Binder mutations against the Aliivibrio TfoX/Sxy family DNA transformation protein

Target sequence: MITFRSDIDDTGSTLPSVNKVKQLFKDVLSDYDYEITVRPMFGCWRIFAGLIPFSAVIEDKLYFRAGDRNKDLLLIGDMDTYINEGKGFHGAARFYRKPGGFTTEEIRQHSLLSIKSCQDEKNKLKQKTCQRIKNLPNMNIKMERLLKKCGITTRDQLMKVGSVDAYHEILKMNKLTDNYDILYSIDAALKGIHKGVLPLATKKELTHKLRKFGTYNYAQ

Starting binder sequence: SNLDFDKMSFDEKKKLKEGIKEALSVEEEEKLLKLEDKIEILEYDIQEDEKSSSKKAKKEKKEREKAAKKYRKEYKDVLAALAEANKDVVDALQ

The two are predicted to dock like this:
Amino acid sequence: MITFRSDIDDTGSTLPSVNKVKQLFKDVLSDYDYEITVRPMFGCWRIFAGLIPFSAVIEDKLYFRAGDRNKDLLLIGDMDTYINEGKGFHGAARFYRKPGGFTTEEIRQHSLLSIKSCQDEKNKLKQKTCQRIKNLPNMNIKMERLLKKCGITTRDQLMKVGSVDAYHEILKMNKLTDNYDILYSIDAALKGIHKGVLPLATKKELTHKLRKFGTYNYAQ
Amino acid sequence: SNLDFDKMSFDEKKKLKEGIKEALSVEEEEKLLKLEDKIEILEYDIQEDEKSSSKKAKKEKKEREKAAKKYRKEYKDVLAALAEANKDVVDALQ
Repeated sequence: MITFRSDIDDTGSTLPSVNKVKQLFKDVLSDYDYEITVRPMFGCWRIFAGLIPFSAVIEDKLYFRAGDRNKDLLLIGDMDTYINEGKGFHGAARFYRKPGGFTTEEIRQHSLLSIKSCQDEKNKLKQKTCQRIKNLPNMNIKMERLLKKCGITTRDQLMKVGSVDAYHEILKMNKLTDNYDILYSIDAALKGIHKGVLPLATKKELTHKLRKFGTYNYAQ
Repeated sequence: SNLDFDKMSFDEKKKLKEGIKEALSVEEEEKLLKLEDKIEILEYDIQEDEKSSSKKAKKEKKEREKAAKKYRKEYKDVLAALAEANKDVVDALQ
């Protein structure tokens, strides 16, 4: 059992509970290749396994980060939760308090769940970011919003639809100009190149395909 | 290694965020991304307002500039707090 009472050591240290927590996780996770570090963040001490923030000390109490793998623990009922209701950014993360009486193995299990949950969520965010249309060449937030109105929200969806069909959907929803620059921007984005290097033959092919939808009604 | 956030451009702040990205929680990173989107949308809309001399466009530009100032301040405050919390990473970027 680990107590978080703040006992001042003989040297007068002001952080004895944090040092005990750091050593606890070093011991508990000794079979794993994690470097345990502690950083002061947003009025608390955040505990890292490598670069993965999985635990916190808040007001001298130990917490685990709540995420996808351990959210069911929030439903068990007897675990205190801490949602940092602080101002600004730092209140976004959720934590639950370590119950008294946890064995070393229980601490290890919860630590690993929090670490893996954070890693899973980081990987999902990376995948989501990779799928954002604004992050493609020639694209921006404005183009992403336009395509979203057409039901095209991801890179993979845009690739499946194709540049000509996507541009046609934009024209159907917006009376914006007969500007083929948007068409070329989308096509170049899907090819991973700047629109300025799109070959003339490709431009002619794209406009030929577009004419099959009867878009000549917008040309003047 | 003292950062002067008042003198940093939005692009410089985004570069700082990318430098400390590995230390951010998912929630922290998502919040910064949402603020970036809001600022970028406003900047594009302000550019469109500048193309018109109409009274309506000038009024809307002023409203959007006020909103952009608010979001840029929020972004600055959040990033400063994160940079302080990750000072070892920030010092390595110098």

All structures and binding outcomes here were computed, and no affinity measurement backs them.

The first mutant, p.Lys31Leu, left predicted binding essentially unchanged. In the binder's second helix, Lys31 had hydrogen-bonded to the backbone of target Gly88 and rested against Phe89. Leucine lost that bond but kept Phe89 and reached Ala92, perhaps an even exchange of polar for nonpolar contact. The starting design remained the reference, the best so far.

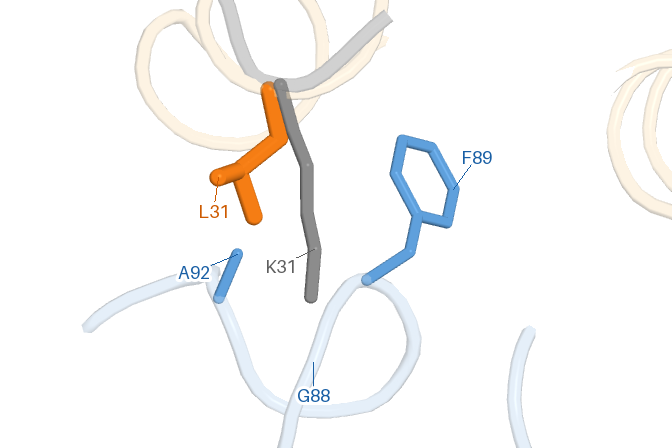
Binder p.Lys31Leu beside target Gly88, Phe89 and Ala92, with the old side chain gray, the new one orange and target residues blue. Here and below, any dashes link polar atoms that lie close in one sampled model; the text follows the consensus of the predictions, so the two can differ.

Combining p.Asp37Ala, p.Glu48Asp, p.Val78Ile and p.Asp88Asn greatly reduced predicted binding. Binder Asp37 had formed salt bridges with target Arg132 and Lys134, Glu48 with Lys142, and Asp88 with Arg39, while Val78 touched Phe89. Removing or shortening these acids may have weakened the charge pairing, but the mutant could not be placed reliably and no single mutation could be blamed.

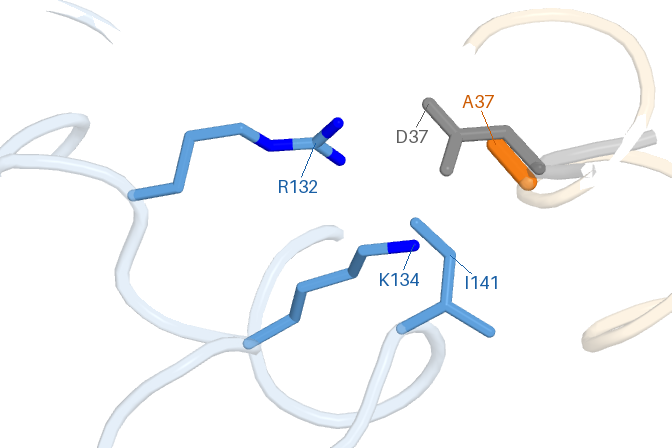
Binder p.Asp37Ala, overlaid on the reference pose, near target Arg132, Lys134 and Ile141.

The pair p.Glu27Arg and p.Leu32Ala was predicted to be strongly deleterious. Binder Glu27 had paired with target Arg65 and lain against Ala92 and Ala93, while Leu32 met Phe89. No dependable pose emerged. Like charges facing each other at Arg65, or less nonpolar cover for Phe89, could have been responsible.

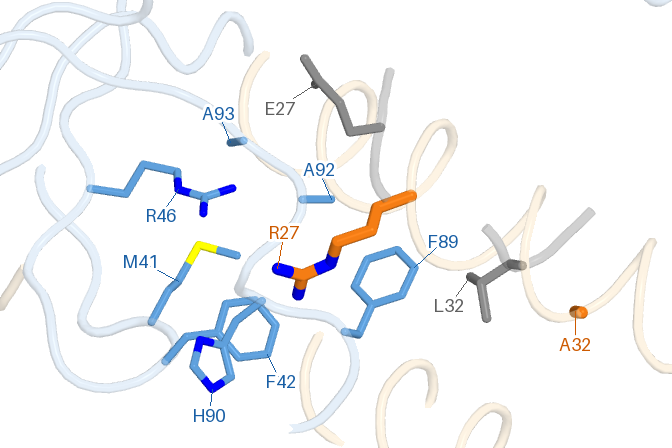
Binder p.Glu27Arg and p.Leu32Ala, overlaid on the reference pose, near target Arg46, Phe89, Ala92 and Ala93.

Together, p.Leu24Asn, p.Glu28Ser, p.Glu30Arg and p.Lys31Glu gave a large predicted loss. In the reference, the backbone of binder Leu24 bonded to target Lys122, Glu28 engaged Arg46 and Phe89, Glu30 touched Leu125, and Lys31 met Gly88 and Phe89. The mutant's position on the target was uncertain, leaving the cause unresolved.

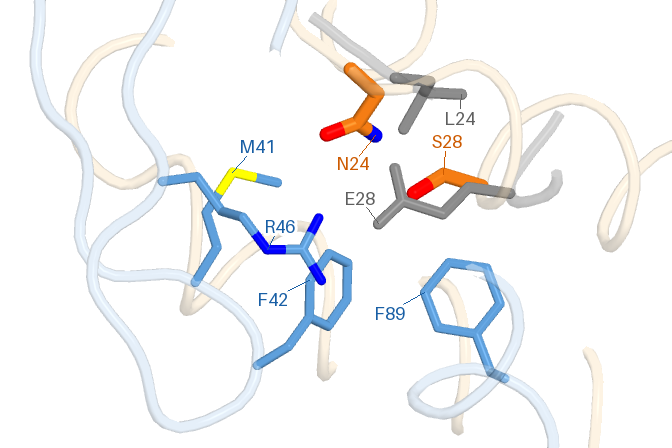
Binder p.Glu28Ser and p.Leu24Asn, shown with target Met41, Phe42, Arg46 and Phe89.

With p.Glu27Ile and p.Glu28Trp, predicted binding was sharply reduced, and no convincing complex was obtained. Neither hydrophobic replacement could maintain the glutamates' salt bridges to target Arg65 and Arg46, and tryptophan may also have been too bulky beside Phe89.

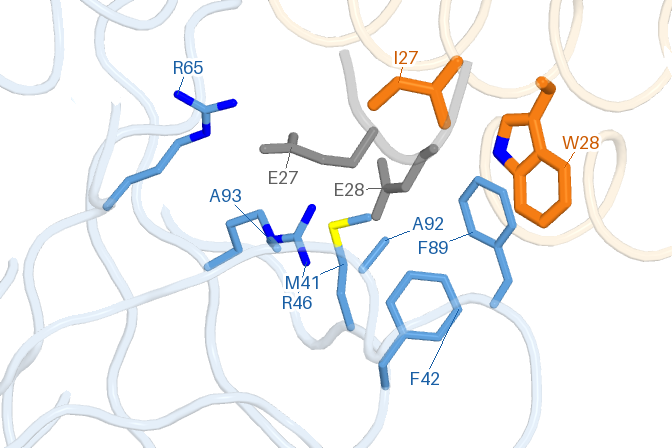
Binder p.Glu27Ile and p.Glu28Trp, overlaid on the reference pose, near target Arg46, Arg65 and Phe89.

The combination of p.Glu22Ala and p.Leu82Phe was predicted to be neutral. In the binder's first helix, Glu22 had touched target Leu51 and bonded through its backbone to Lys122; alanine only grazed them, while binder Glu29 gained a salt bridge to Lys122. In the third helix, residue 82 switched from target Phe42 to Met41, and Ala85 from Met41 to Pro40. The contacts appeared to be redistributed without net benefit.

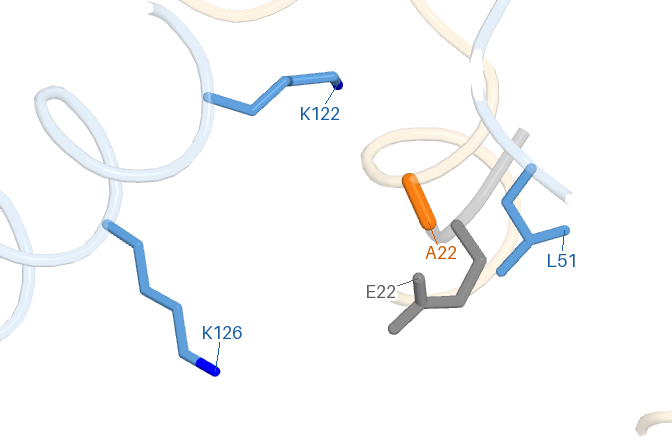
Binder p.Glu22Ala near target Leu51, Lys122 and Lys126.

On its own, p.Glu28Tyr was predicted to diminish binding severely, and it yielded no trustworthy pose. Tyrosine could not reproduce the glutamate's salt bridge to target Arg46. Alongside the tryptophan mutant, this also suggested that a large ring fitted poorly next to target Phe89.

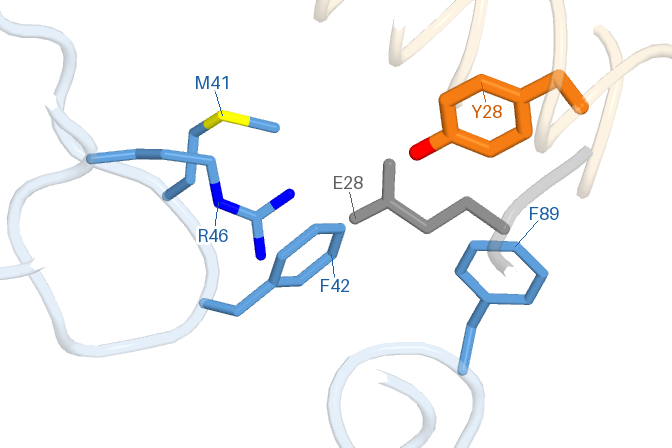
Binder p.Glu28Tyr, overlaid on the reference pose, near target Phe42, Arg46 and Phe89.

Pairing p.Glu22Arg with p.Glu40Asp produced a predicted loss. Binder Arg22 still touched target Leu51 but lacked the backbone bond to Lys122. Asp40 kept the salt bridge to target Lys134 but no longer reached Ile141. Either the shorter acid or a positive charge near the target's lysines may have outweighed a new contact between binder Val26 and target Leu125.

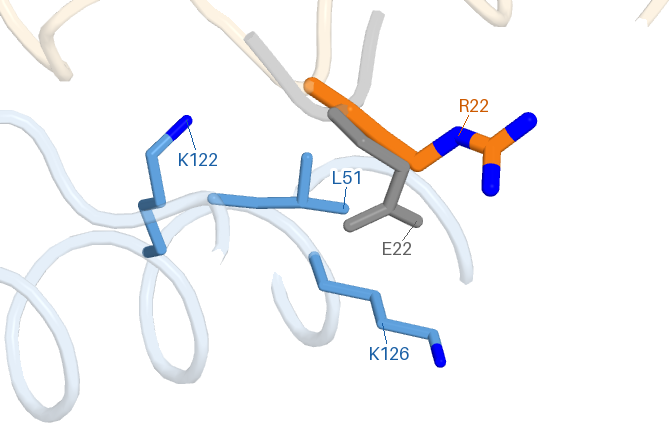
Binder p.Glu22Arg near target Leu51, Lys122 and Lys126.

The mutant carrying p.Glu22Arg, p.Val26Met, p.Glu27Ile and p.Leu82Ile showed a steep predicted loss. Binder Val26 had nestled against target Glu121 and Lys122, and Leu82 against Phe42. Without a reliable pose their replacements could not be assessed. Once more, removal of the acid facing target Arg65 coincided with a poor outcome, although never as a lone mutation.

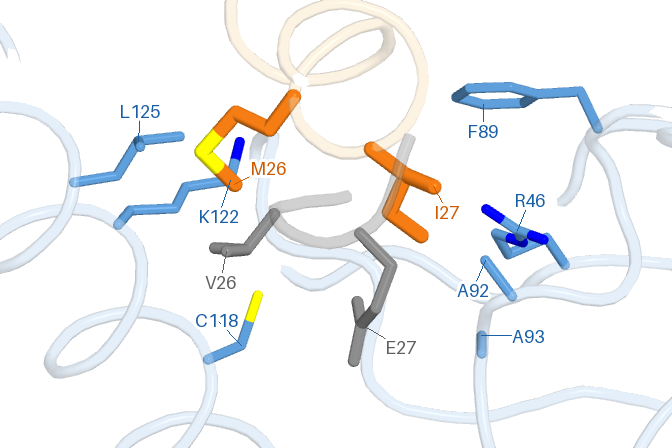
Binder p.Glu27Ile and p.Val26Met, overlaid on the reference pose, near target Ala92, Ala93, Lys122 and Leu125.

Predicted binding was about the same after p.Tyr44Glu. Binder Tyr44 had lain across target Asn140, Ile141 and Lys142, and glutamate retained the latter two. Elsewhere, binder Glu28 picked up target Phe42. An aromatic ring seemed unnecessary at position 44.

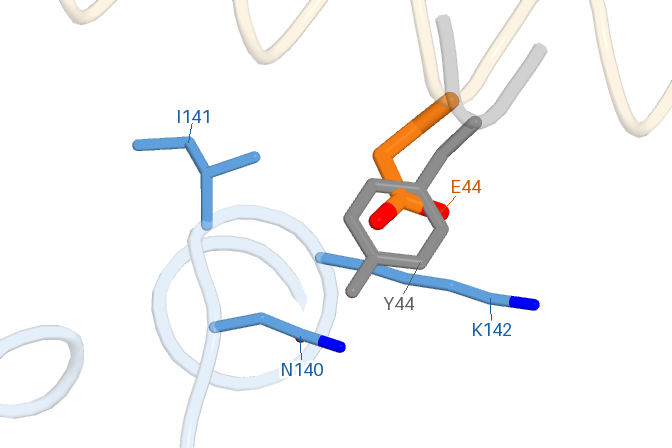
Binder p.Tyr44Glu beside target Asn140, Ile141 and Lys142.

The mutation p.Glu22Leu was predicted to be neutral. Leucine gave up target Leu51 but preserved the backbone bond to Lys122, which also paired with binder Glu29. A main-chain bond needs no particular side chain, which may explain the tolerance.

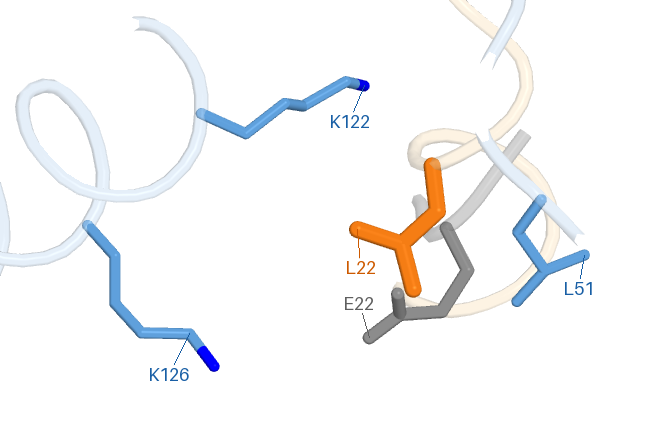
Binder p.Glu22Leu near target Leu51, Lys122 and Lys126.

For p.Glu30Gln, there was no appreciable predicted gain or loss. Glutamine leaned on target Leu125 just as glutamate had, suggesting that this contact relied on shape more than charge. The reference was still the starting design.

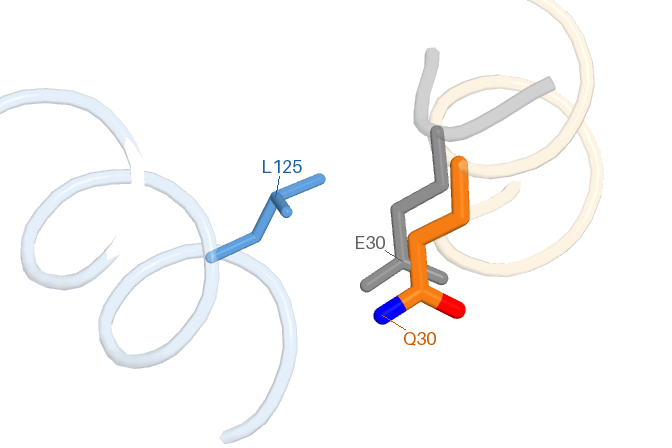
Binder p.Glu30Gln beside target Leu125.

Introducing p.Lys31Tyr and p.Asn86Phe improved predicted binding. Binder Tyr31 settled against target Gly88 and Phe89, and its hydrogen bond went to the Phe89 backbone, whereas lysine's had gone to Gly88. In the loop after the binder's third helix, Asn86 had only hydrogen-bonded to target Arg39. Phenylalanine spread across Arg39, Met41 and Phe48, and the backbone of binder Ala85 now bonded to Arg39. The rings plausibly buried more nonpolar surface while hydrogen bonding was preserved. Both mutations entered the reference.

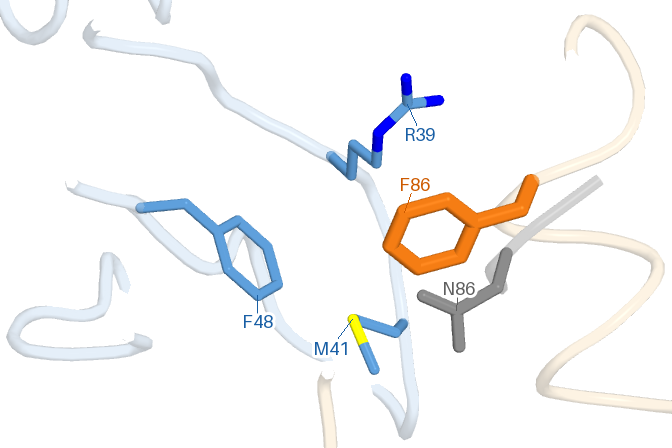
Binder p.Asn86Phe beside target Arg39, Met41 and Phe48.

Added to this reference, p.Glu28Val was predicted to be beneficial. Valine abandoned the salt bridge to target Arg46 and only brushed Phe42 and Phe89. Binder Glu27 lost its contact with target Ala92 and its unfavorable proximity to Glu121, while Ala85 lost Met41. Relief of repulsion may have helped, though the contacts did not clearly explain the gain. Since the bridge was dispensable here, bulk became the likelier problem with tyrosine and tryptophan. Val28 was carried forward.

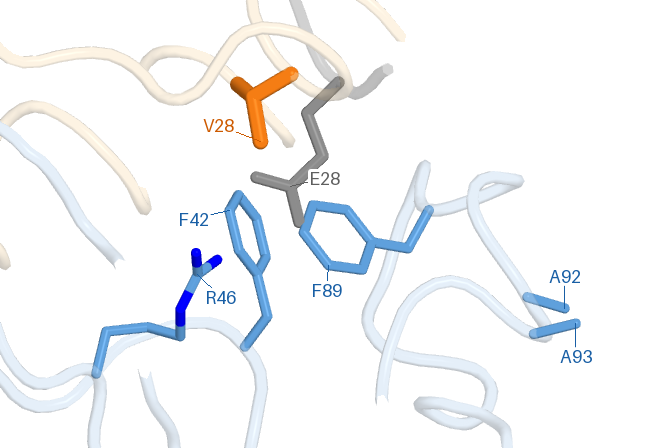
Binder p.Glu28Val near target Phe42, Arg46 and Phe89.

The reversion p.Phe86Asn greatly reduced predicted binding. Asparagine recovered its hydrogen bond to target Arg39, but the packing on Arg39, Met41 and Phe48 disappeared, as did the backbone bond from binder Ala85. This isolated the ring at position 86 as a major contributor in this background, and Phe86 stayed.

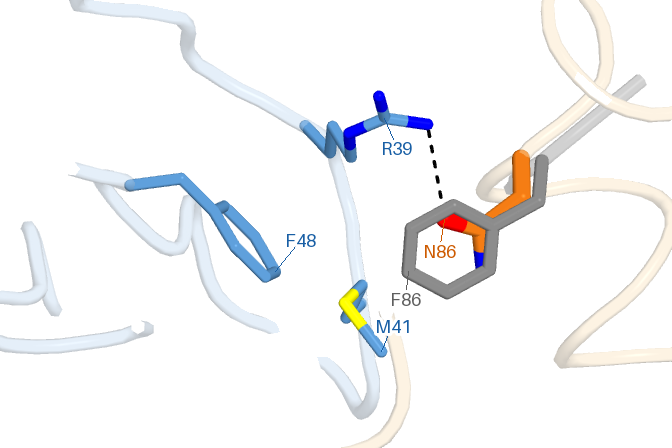
Binder p.Phe86Asn beside target Arg39, Met41 and Phe48.

The set p.Glu22Asp, p.Asp37Glu, p.Tyr44Asp and p.Ala81Lys was predicted to boost binding. Binder Asp44 gave up tyrosine's contacts with target Asn140 and Ile141, kept Lys142 and formed a salt bridge to Arg145. Glu37 retained target Arg132 but lost Lys134 and Ile141 and approached the like-charged Glu144. Asp22 lacked the bridge that Glu22 had by then made to target Lys126. Lys81 had no lasting target contact, where alanine had skimmed Phe42. Binder Leu33 also gained target Leu125. Pairing with Arg145 may have helped, but no mutation could be credited individually. This mutant became the reference.

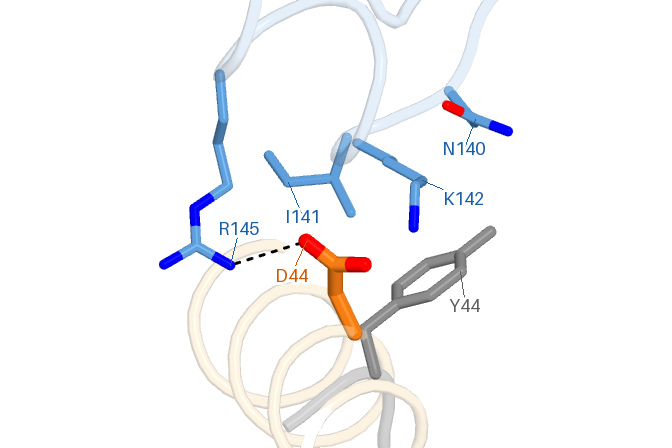
Binder p.Tyr44Asp beside target Asn140, Ile141, Lys142 and Arg145.

That design was the best overall, with a confidently modelled interface and much improved predicted binding over the start. It carried p.Glu22Asp, p.Glu28Val, p.Lys31Tyr, p.Asp37Glu, p.Tyr44Asp, p.Ala81Lys and p.Asn86Phe.

Final binder sequence: SNLDFDKMSFDEKKKLKEGIKDALSVEVEEYLLKLEEKIEILEDDIQEDEKSSSKKAKKEKKEREKAAKKYRKEYKDVLAKLAEAFKDVVDALQ

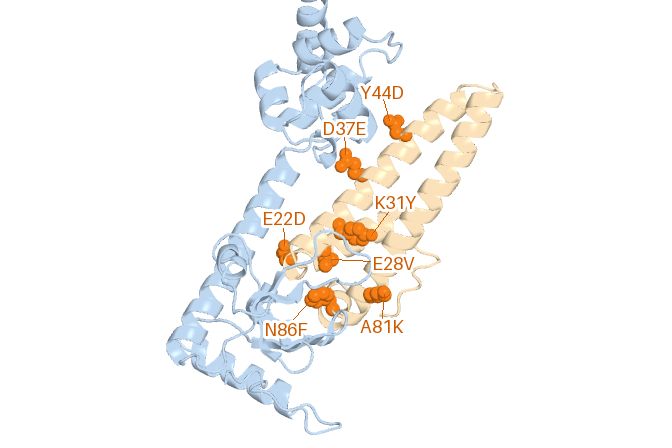
The final complex, with the target pale blue, the binder pale orange and side chains differing from the start as orange spheres.

The predictions favored a binder that covered the target's nonpolar patches and supplied acids to its basic residues. The best-supported feature was an aromatic ring at binder position 86, against target Arg39, Met41 and Phe48. Binder Tyr31 and Val78 covered target Phe89, and Leu82 covered Phe42, though their separate contributions were not established. Position 28 favored compact valine.

The best design's acids paired binder Glu27 with target Arg65, Glu29 with Lys122, Glu37 with Arg132, Glu40 with Lys134, Asp44 and Asp45 with Arg145, Glu48 with Lys142, and Asp88 with Arg39. Binder positions 22, 30 and 44 tolerated some substitution. The predictions argued against large rings at 28 and asparagine at 86 and, on evidence from combined mutations only, against replacing Glu27, placing arginine at 22, or removing and shortening several interface acids at once.